Mutations in a nanobody designed against MsrA

A binder for this site on bacterial peptide methionine sulfoxide reductase MsrA has to fit a surface of mixed chemistry. Aromatic rings and prolines offer nonpolar area, but they lie among carboxylates, amides and loop backbone, which are costly to bury without hydrogen-bonding partners. All structures and outcomes here are computed by a structure prediction model, not measured, and real binding may differ.

Target sequence: MWKVCGSSSIKYKSKSFFRLLSLILLWATAFCPQAQSGQANVAYFAGGCFWCTEAVFQQAPGVTSVVSGYMQKAETVQVTFDPAKTSYDKLLNLFWRAHDPTEVDAQGPDTGKQYRSAVFFVDEQQHVAAEKSKAQAQKSYSKPIATEITRAGSFRPAPENHQNFCRKNPNNPYVRQIIEPKLKKLGLKKP

Starting nanobody (VHH): EVKLVESGGGLVQPGGSLRLSCAASGSTKILFQMGWYRQTPGKQRDLVADIKIRGYTNYGDSVKGRFTISRDNTKNTVYLQMNSLKPEDTAVYYCYGRRGRGPRYWGQGTQVTVSS

Predicted starting complex, target first:
Amino acid sequence: MWKVCGSSSIKYKSKSFFRLLSLILLWATAFCPQAQSGQANVAYFAGGCFWCTEAVFQQAPGVTSVVSGYMQKAETVQVTFDPAKTSYDKLLNLFWRAHDPTEVDAQGPDTGKQYRSAVFFVDEQQHVAAEKSKAQAQKSYSKPIATEITRAGSFRPAPENHQNFCRKNPNNPYVRQIIEPKLKKLGLKKP
Amino acid sequence: EVKLVESGGGLVQPGGSLRLSCAASGSTKILFQMGWYRQTPGKQRDLVADIKIRGYTNYGDSVKGRFTISRDNTKNTVYLQMNSLKPEDTAVYYCYGRRGRGPRYWGQGTQVTVSS
């Protein structure tokens, strides 16, 4: 049998250890920078007609982009924000004030599952924040908050004629009769 | 309060076309759903087509592909383009409107007759 115990094993371990250490360091550095840049800045909210939700979030401090579209058949806005100027928690606080979260499969005059209240989280940090924010918001409502909190799926942007709808359509009766009163109640400007 | 006024009905040959219009007046409040039902003598009103303010449409099976509903939200007006008309499309066509989850408002109806 071999006299491979001790001396030979130590030299193999030393050489293998340095090579494994180098590979681990390369993996660590390549892994960190790209994983952080893409998702920290995006939130998904469904609060009824996305013409309304778009108009509200376009006026939120620190929001850099709002895209109207669909997630899981709900009318949803994709909100991109600057974390130096706002936070997911501040966007959640605006979300609760911007609609009636106690309505089921409806928002005001709009009925159907596409108009349901929902928060679609992109990571566990957003999931925890949304649940905590919902529990706090419930204190302002005697009826149960019906808002769905679930993991984000595929977001599908709506056609261009739905984007910036209030700005493009200031004389539309929905804008004048539904959206403008909501913006005024929130202390926001006409679109 | 809300008054719905239809126009564009009449007599047409089989295979012909008509365009119905319905304008809402009497209130400035928007109608979230507008559309058309039709009724033949002795039968209940059947859905022809409806359109929501957001553009979502629904059609009765017998008119799919032949009829097109549209609306002008700034005029509170709904249109029905009826192509490839058949004798079985002969009916009184009623405009209707709905303000969210409340009751439906009905027009007086307009006669459409498809006959040689």
């Amino acid at each position: 049998m071999w006299k491979v115990c001790g001396s030979s094993s130590i030299k193999y371990k030393s050489k293998s250890f340095f090579r494994l250490l180098s590979l681990i360091l390369l993996w660590a550095t390549a892994f960190c920078p790209q994983a952080q840049s893409g998702q920290a800045n995006v939130a998904y909210f469904a609060g009824g007609c996305f013409w309304c939700t778009e108009a509200v979030f376009q006026q939120a401090p620190g929001v850099t982009s709002v895209v109207s579209g669909y997630m899981q058949k709900a009318e949803t806005v994709q909100v991109t924000f600057d974390p130096a100027k706002t936070s997911y928690d501040k966007l959640l606080n605006l979300f609760w004030r911007a609609h009636d979260p106690t309505e089921v499969d409806a928002q005001g005059p709009d009925t159907g599952k596409q108009y349901r209240s929902a928060v679609f989280f992109v990571d566990e940090q957003q999931h925890v924040a949304a649940e905590k924010s919902k529990a706090q918001a419930q204190k302002s409502y005697s009826k149960p908050i019906a808002t769905e909190i679930t993991r984000a799926g595929s977001f599908r942007p709506a056609p261009e004629n739905h984007q910036n709808f209030c700005r493009k359509n200031p004389n539309n009766p929905y804008v004048r009769q539904i959206i403008e009163p909501k913006l005024k109640k929130l202390g926001l400007k006409k679109p | 309060e809300v008054k719905l006024v239809e126009s564009g009905g009449g007599l047409v040959q089989p295979g012909g076309s008509l365009r119905l219009s319905c304008a809402a007046s009497g209130s400035t409040k928007i109608l979230f759903q507008m559309g058309w039902y039709r009724q033949t003598p002795g039968k209940q009103r059947d859905l022809v087509a409806d359109i929501k303010i957001r553009g979502y449409t629904n059609y009765g099976d017998s008119v799919k592909g032949r009829f097109t509903i549209s609306r002008d939200n700034t005029k509170n007006t709904v249109y029905l383009q009826m192509n490839s008309l058949k004798p079985e499309d002969t009916a009184v066509y009623y405009c209707y409107g709905r303000r969210g989850r409340g009751p439906r408002y009905w027009g007086q109806g307009t006669q459409v007759t498809v006959s040689s």

Residues are numbered sequentially along each chain, not by an antibody scheme, and all mutations are in the binder. Each variant is built on and compared with the incumbent, the best design up to that point. The first incumbent is the starting nanobody, which the model cannot place on the target with confidence.

Variant 1. G100W puts a large indole on a CDR3 glycine that has no assignable contacts. The predicted effect on binding is detrimental, and the mutation is discarded. The complex remains poorly defined, so contacts offer no explanation.

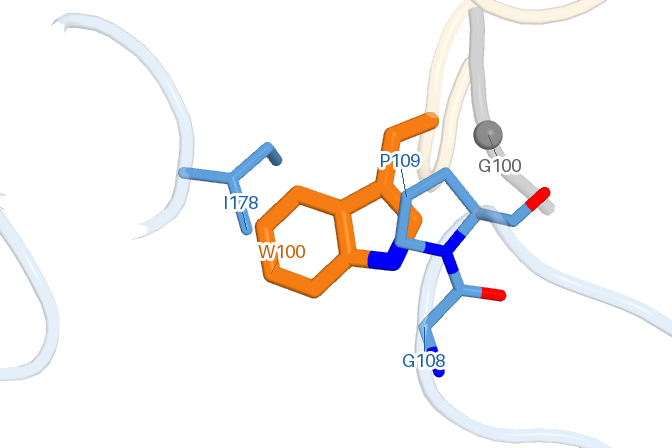
G100W near target G108, P109 and I178, with the old binder laid onto the new pose; in close-ups the old side chain is gray, the new one orange and the target's residues blue. In every panel, a dashed line is a polar contact in that particular model; the text follows the consensus of the predictions, so the two can differ.

Variant 2. K52S shortens a CDR2 lysine, also without assignable contacts, and removes its charge. Predicted affinity increases, and this variant becomes the incumbent. The nanobody now takes a defined position, although S52 itself makes no persistent contact with the target. The benefit may lie in removing bulk or charge that hindered its neighbours.

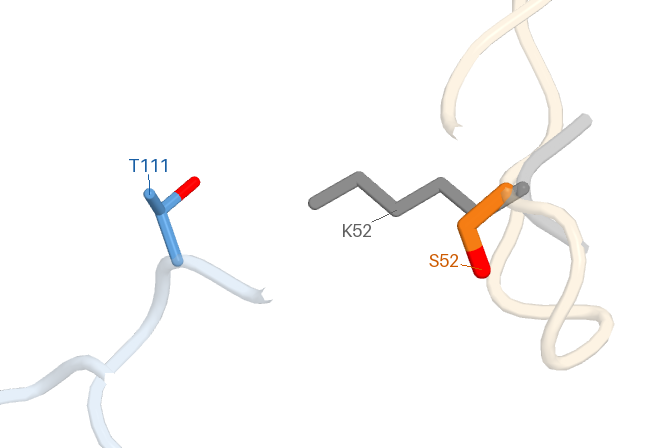
K52S, shown with target T111.

Variant 3. F32R and Y56E replace two aromatic residues with charged ones. F32 in CDR1 rests against target P109, Y174 and I178, while Y56 in CDR2 hydrogen-bonds to target E75 and lies against Q114. The pair is predicted to be strongly unfavorable and is dropped. No reliable binding mode remains. Either a charge on a largely nonpolar patch or a carboxylate facing target E75 could be responsible.

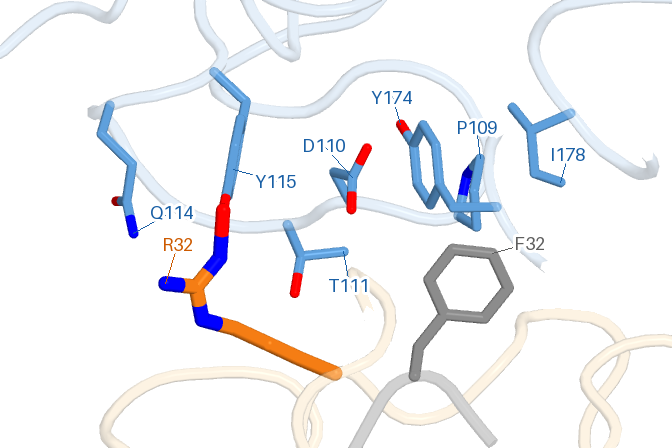
F32R among target P109, Y174, I178 and nearby residues.

Variant 4. Y56H alone exchanges the phenol that contacts target E75 and Q114 for an imidazole. The computed verdict is a loss, and Y56 stays. H56 holds no lasting contact with the target, probably because the shorter side chain reproduces neither the reach nor the packing of tyrosine in this pose.

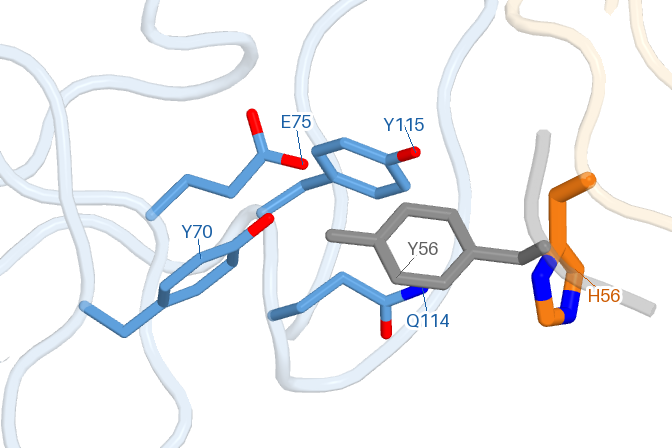
Y56H with target Y70, E75, Q114 and Y115.

Variant 5. R54E reverses the charge of a CDR2 arginine that packs against target C49 and W51 and forms a salt bridge with E75. The expected effect on binding is severely detrimental, and the incumbent stands. The model can no longer place the binder reliably. A glutamate here would face target E75 and D110, making repulsion a plausible cause.

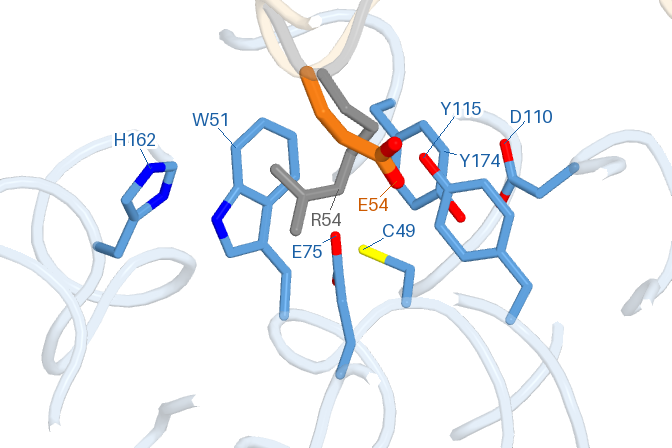
R54E near target C49, W51, E75 and D110, with the variant laid onto the earlier design's pose.

Variant 6. I53V trims a CDR2 residue that leans on target Y174, and R54Q neutralizes the arginine that contacts target C49, W51 and E75. Predicted affinity rises sharply, and both mutations enter the incumbent. V53 still meets target Y174. Q54 gives up the salt bridge but keeps the packing on target C49 and W51, adds packing on Y115, and hydrogen-bonds to D110 and Y115. Binder Y56 also gains packing against target E75 and Y115. A compact amide that both donates and accepts hydrogen bonds appears to suit this pocket, though this variant does not separate the two mutations.

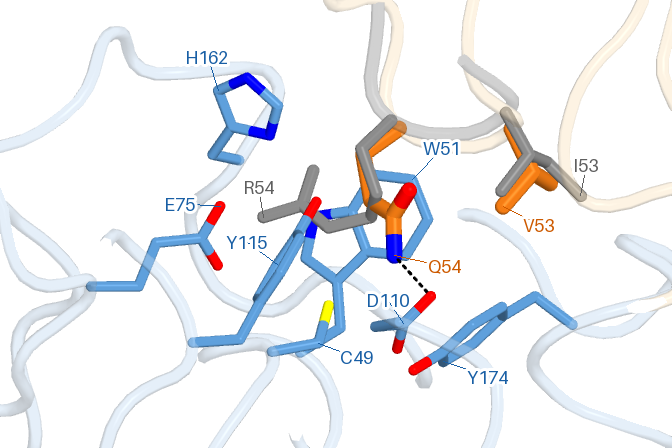
I53V and R54Q with target C49, W51, E75, D110, Y115 and Y174.

Variant 7. Q54K replaces the amide bonded to target D110 and Y115. R101N shortens a CDR3 arginine that forms a salt bridge with target E103, hydrogen-bonds to the G108 backbone and packs against T111. Together they are modelled as highly unfavorable, and neither is kept. The binding mode becomes uncertain. Lysine cannot accept a hydrogen bond and asparagine cannot form a salt bridge, so either change could account for this.

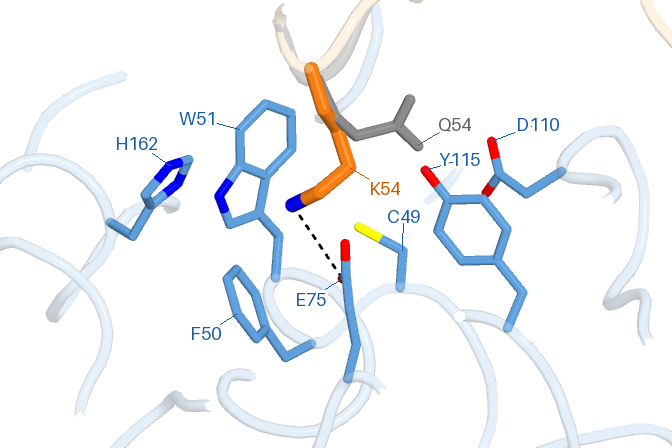
Q54K with target C49, W51, E75, D110 and Y115.

Variant 8. T28D and K29R alter adjacent CDR1 residues. T28 hydrogen-bonds to target Q177 through its own backbone, and K29 only grazes the same residue. The computed verdict is about neutral, leaving the incumbent unchanged. D28 keeps the backbone bond, and R29 is as peripheral as the lysine. A main-chain contact would be expected to tolerate a change of side chain.

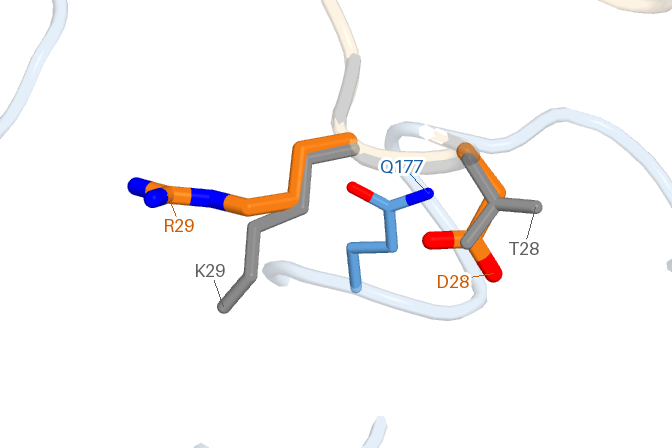
T28D and K29R beside target Q177.

Variant 9. Q54R returns arginine to the position that bonds to target D110 and Y115, and R99F changes a CDR3 residue in marginal contact with target P109. The predicted effect is detrimental, and the pair is not retained. R54 packs against target C49, W51 and Y174 and regains the E75 salt bridge, but lacks both of the glutamine's hydrogen bonds. F99 remains marginal. Binder F32 gains contact with target D110, while binder I30 and Y56 lose packing on target Y174 and E75, respectively. The exchange at position 54 seems the likelier cause, although it is not isolated here.

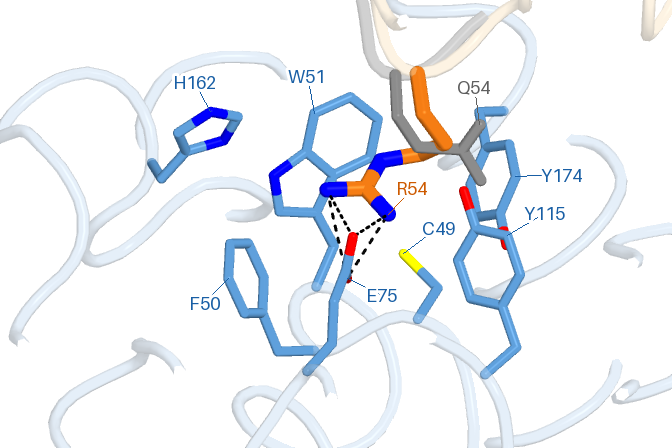
Q54R with target C49, W51, E75, Y115 and Y174.

Variant 10. Y56Q removes the ring that lies against target E75, Q114 and Y115, along with the hydroxyl bonded to E75. G100F enlarges a glycine that just brushes target P109. Modelled affinity falls steeply, and both mutations are discarded. No dependable placement is found. Lost aromatic packing at position 56 and crowding or reduced loop flexibility at position 100 are both possible causes.

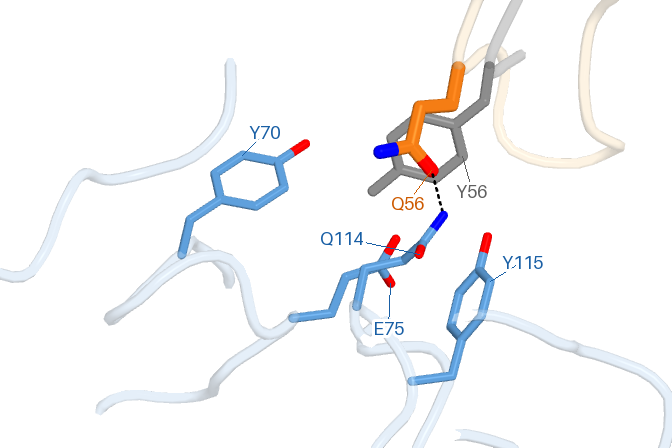
Y56Q with target Y70, E75, Q114 and Y115.

Variant 11. Y56H again replaces the tyrosine on target E75, Q114 and Y115, now with R101A, which truncates the arginine contacting target E103, G108 and T111. The prediction is strongly unfavorable, and the incumbent is retained. This time H56 hydrogen-bonds to target E75 and Y115, but without the tyrosine's packing, and A101 makes no consistent contact. Histidine was already detrimental alone in an earlier background, and losing the arginine's interactions probably adds to the cost.

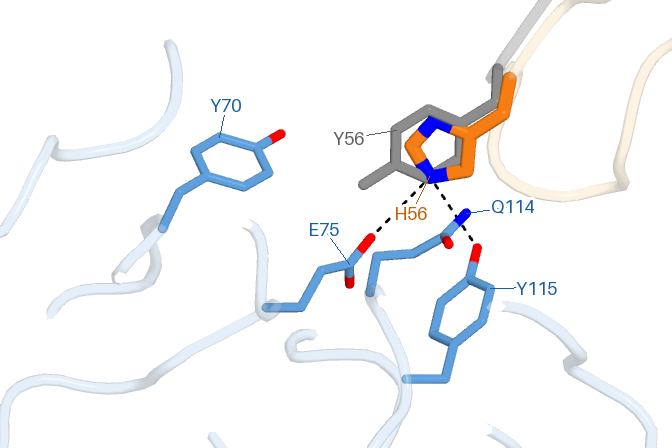
Y56H among target Y70, E75, Q114 and Y115.

Variant 12. I30Q makes polar a CDR1 residue that packs against target P173, Y174 and Q177 and bonds to Q177 through its backbone. R101Y substitutes a phenol for the arginine paired with target E103. The computed verdict is a large loss, and neither mutation is carried forward. The complex is no longer well defined. One mutation sets an amide against nonpolar rings and the other removes a complementary charge, and their contributions cannot be separated.

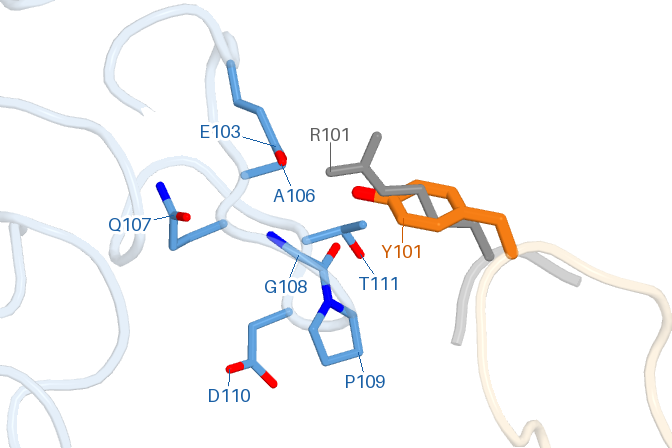
R101Y near target E103, G108 and T111, with the variant laid onto the earlier design's pose.

Variant 13. K29R changes the residue at the edge of target Q177, and F32I replaces the ring on target P109, Y174 and I178 with a branched aliphatic group. The predicted effect on binding is favorable, and this variant becomes the incumbent. R29 stays peripheral. I32 keeps target P109 and Y174 but not I178, and binder I30 loses its packing on target Y174, so the contacts do not explain the gain. Since K29R was part of a neutral pair in variant 8, a better fit of I32 is a reasonable but unproven inference.

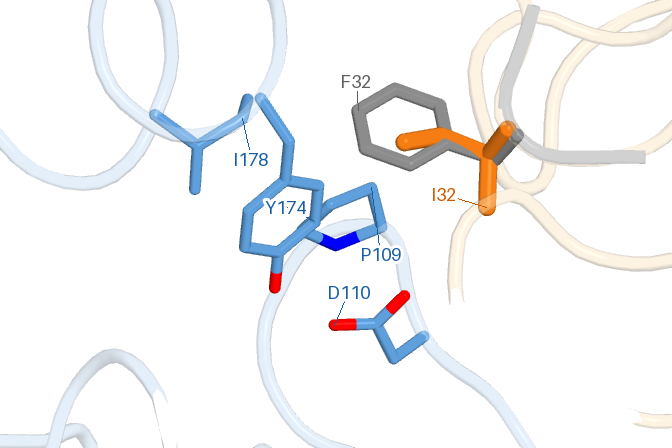
F32I with target P109, D110, Y174 and I178.

Variant 14. G100D adds a carboxylate where glycine skims target P109, and R101Y again replaces the arginine on target E103, G108 and T111. Expected affinity drops sharply, and the pair is dropped. The model finds no trustworthy placement. Together the mutations make CDR3 more negative near target E103 and D110, which plausibly disfavors its approach.

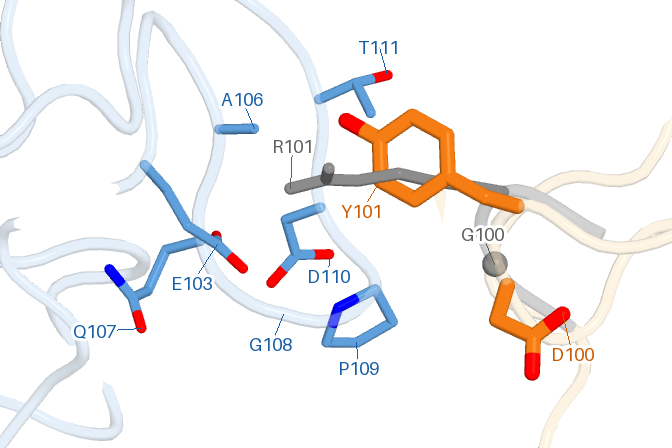
G100D and R101Y near target E103, G108, P109, D110 and T111, with the variant laid onto the earlier design's pose.

Variant 15. I30V shortens the side chain on target P173 and Q177, and I32L moves the branch point of the one on target P109 and Y174. The combination is predicted to be unfavorable, and both isoleucines stay. V30 and L32 keep the same partners, including the backbone bond from position 30 to target Q177. The contacts therefore give no reason, although finer differences in shape may matter.

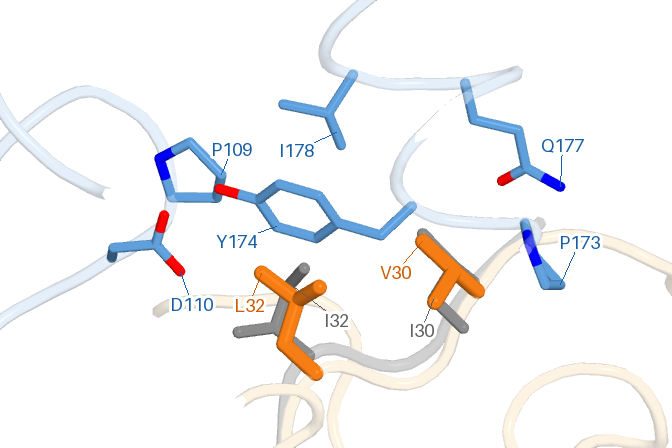
I30V and I32L with target P109, P173, Y174 and Q177.

Variant 16. Q54R, now alone, replaces the glutamine that packs against target C49, W51 and Y115 and hydrogen-bonds to D110 and Y115. The computed verdict is a large loss, and Q54 stays. R54 keeps those packing partners and adds target F50 and a salt bridge with E75, but forms neither hydrogen bond. This single change establishes the predicted preference for glutamine over arginine, and suggests that the amide's bonds and fit outweigh the ion pair.

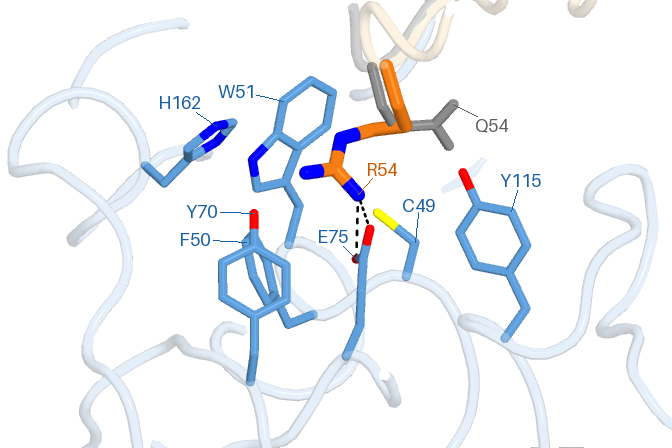
Q54R with target C49, F50, W51, E75 and Y115.

The best design overall is variant 13, which carries K29R, F32I, K52S, I53V and R54Q. It has a confidently modelled interface and is predicted to bind far better than the starting nanobody.

Final sequence: EVKLVESGGGLVQPGGSLRLSCAASGSTRILIQMGWYRQTPGKQRDLVADISVQGYTNYGDSVKGRFTISRDNTKNTVYLQMNSLKPEDTAVYYCYGRRGRGPRYWGQGTQVTVSS

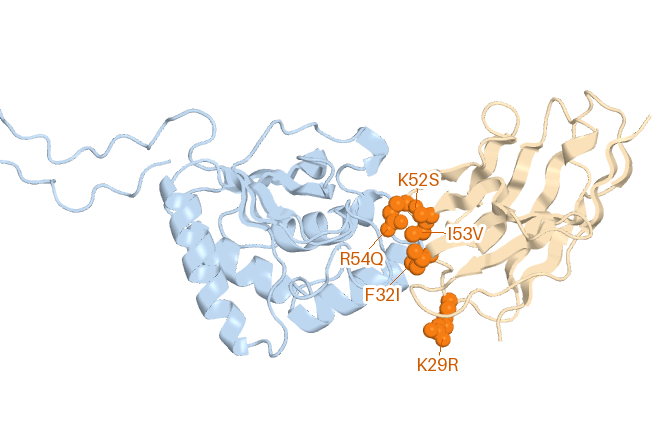
The final complex, with the target in pale blue, the binder in pale orange and the side chains that differ from the start as orange spheres.

The predictions favor a binder that engages this target with all three CDRs. In CDR2, the clearest preference is for a neutral amide, Q54, packed against target C49, W51 and Y115 and bonded to D110 and Y115. Beside it, they favor tyrosine at position 56, supplying both a ring for packing and a hydroxyl for target E75, and serine over lysine at position 52, while V53 rests on target Y174. In CDR1, they favor isoleucines at positions 30 and 32, covering target P173, Q177, P109 and Y174. Positions 28 and 29 appear more tolerant. In CDR3, R101 supplies a long cation that reaches target E103 and the G108 backbone; every variant lacking it fares far worse, though each also carries a second mutation.

The predictions argue against a charge of either sign at position 54, even one that forms a salt bridge, and against smaller polar residues at position 56. With less certainty, they also disfavor polar or charged side chains at positions 30 and 32, bulk or negative charge at position 100, and removal of the arginine at position 101.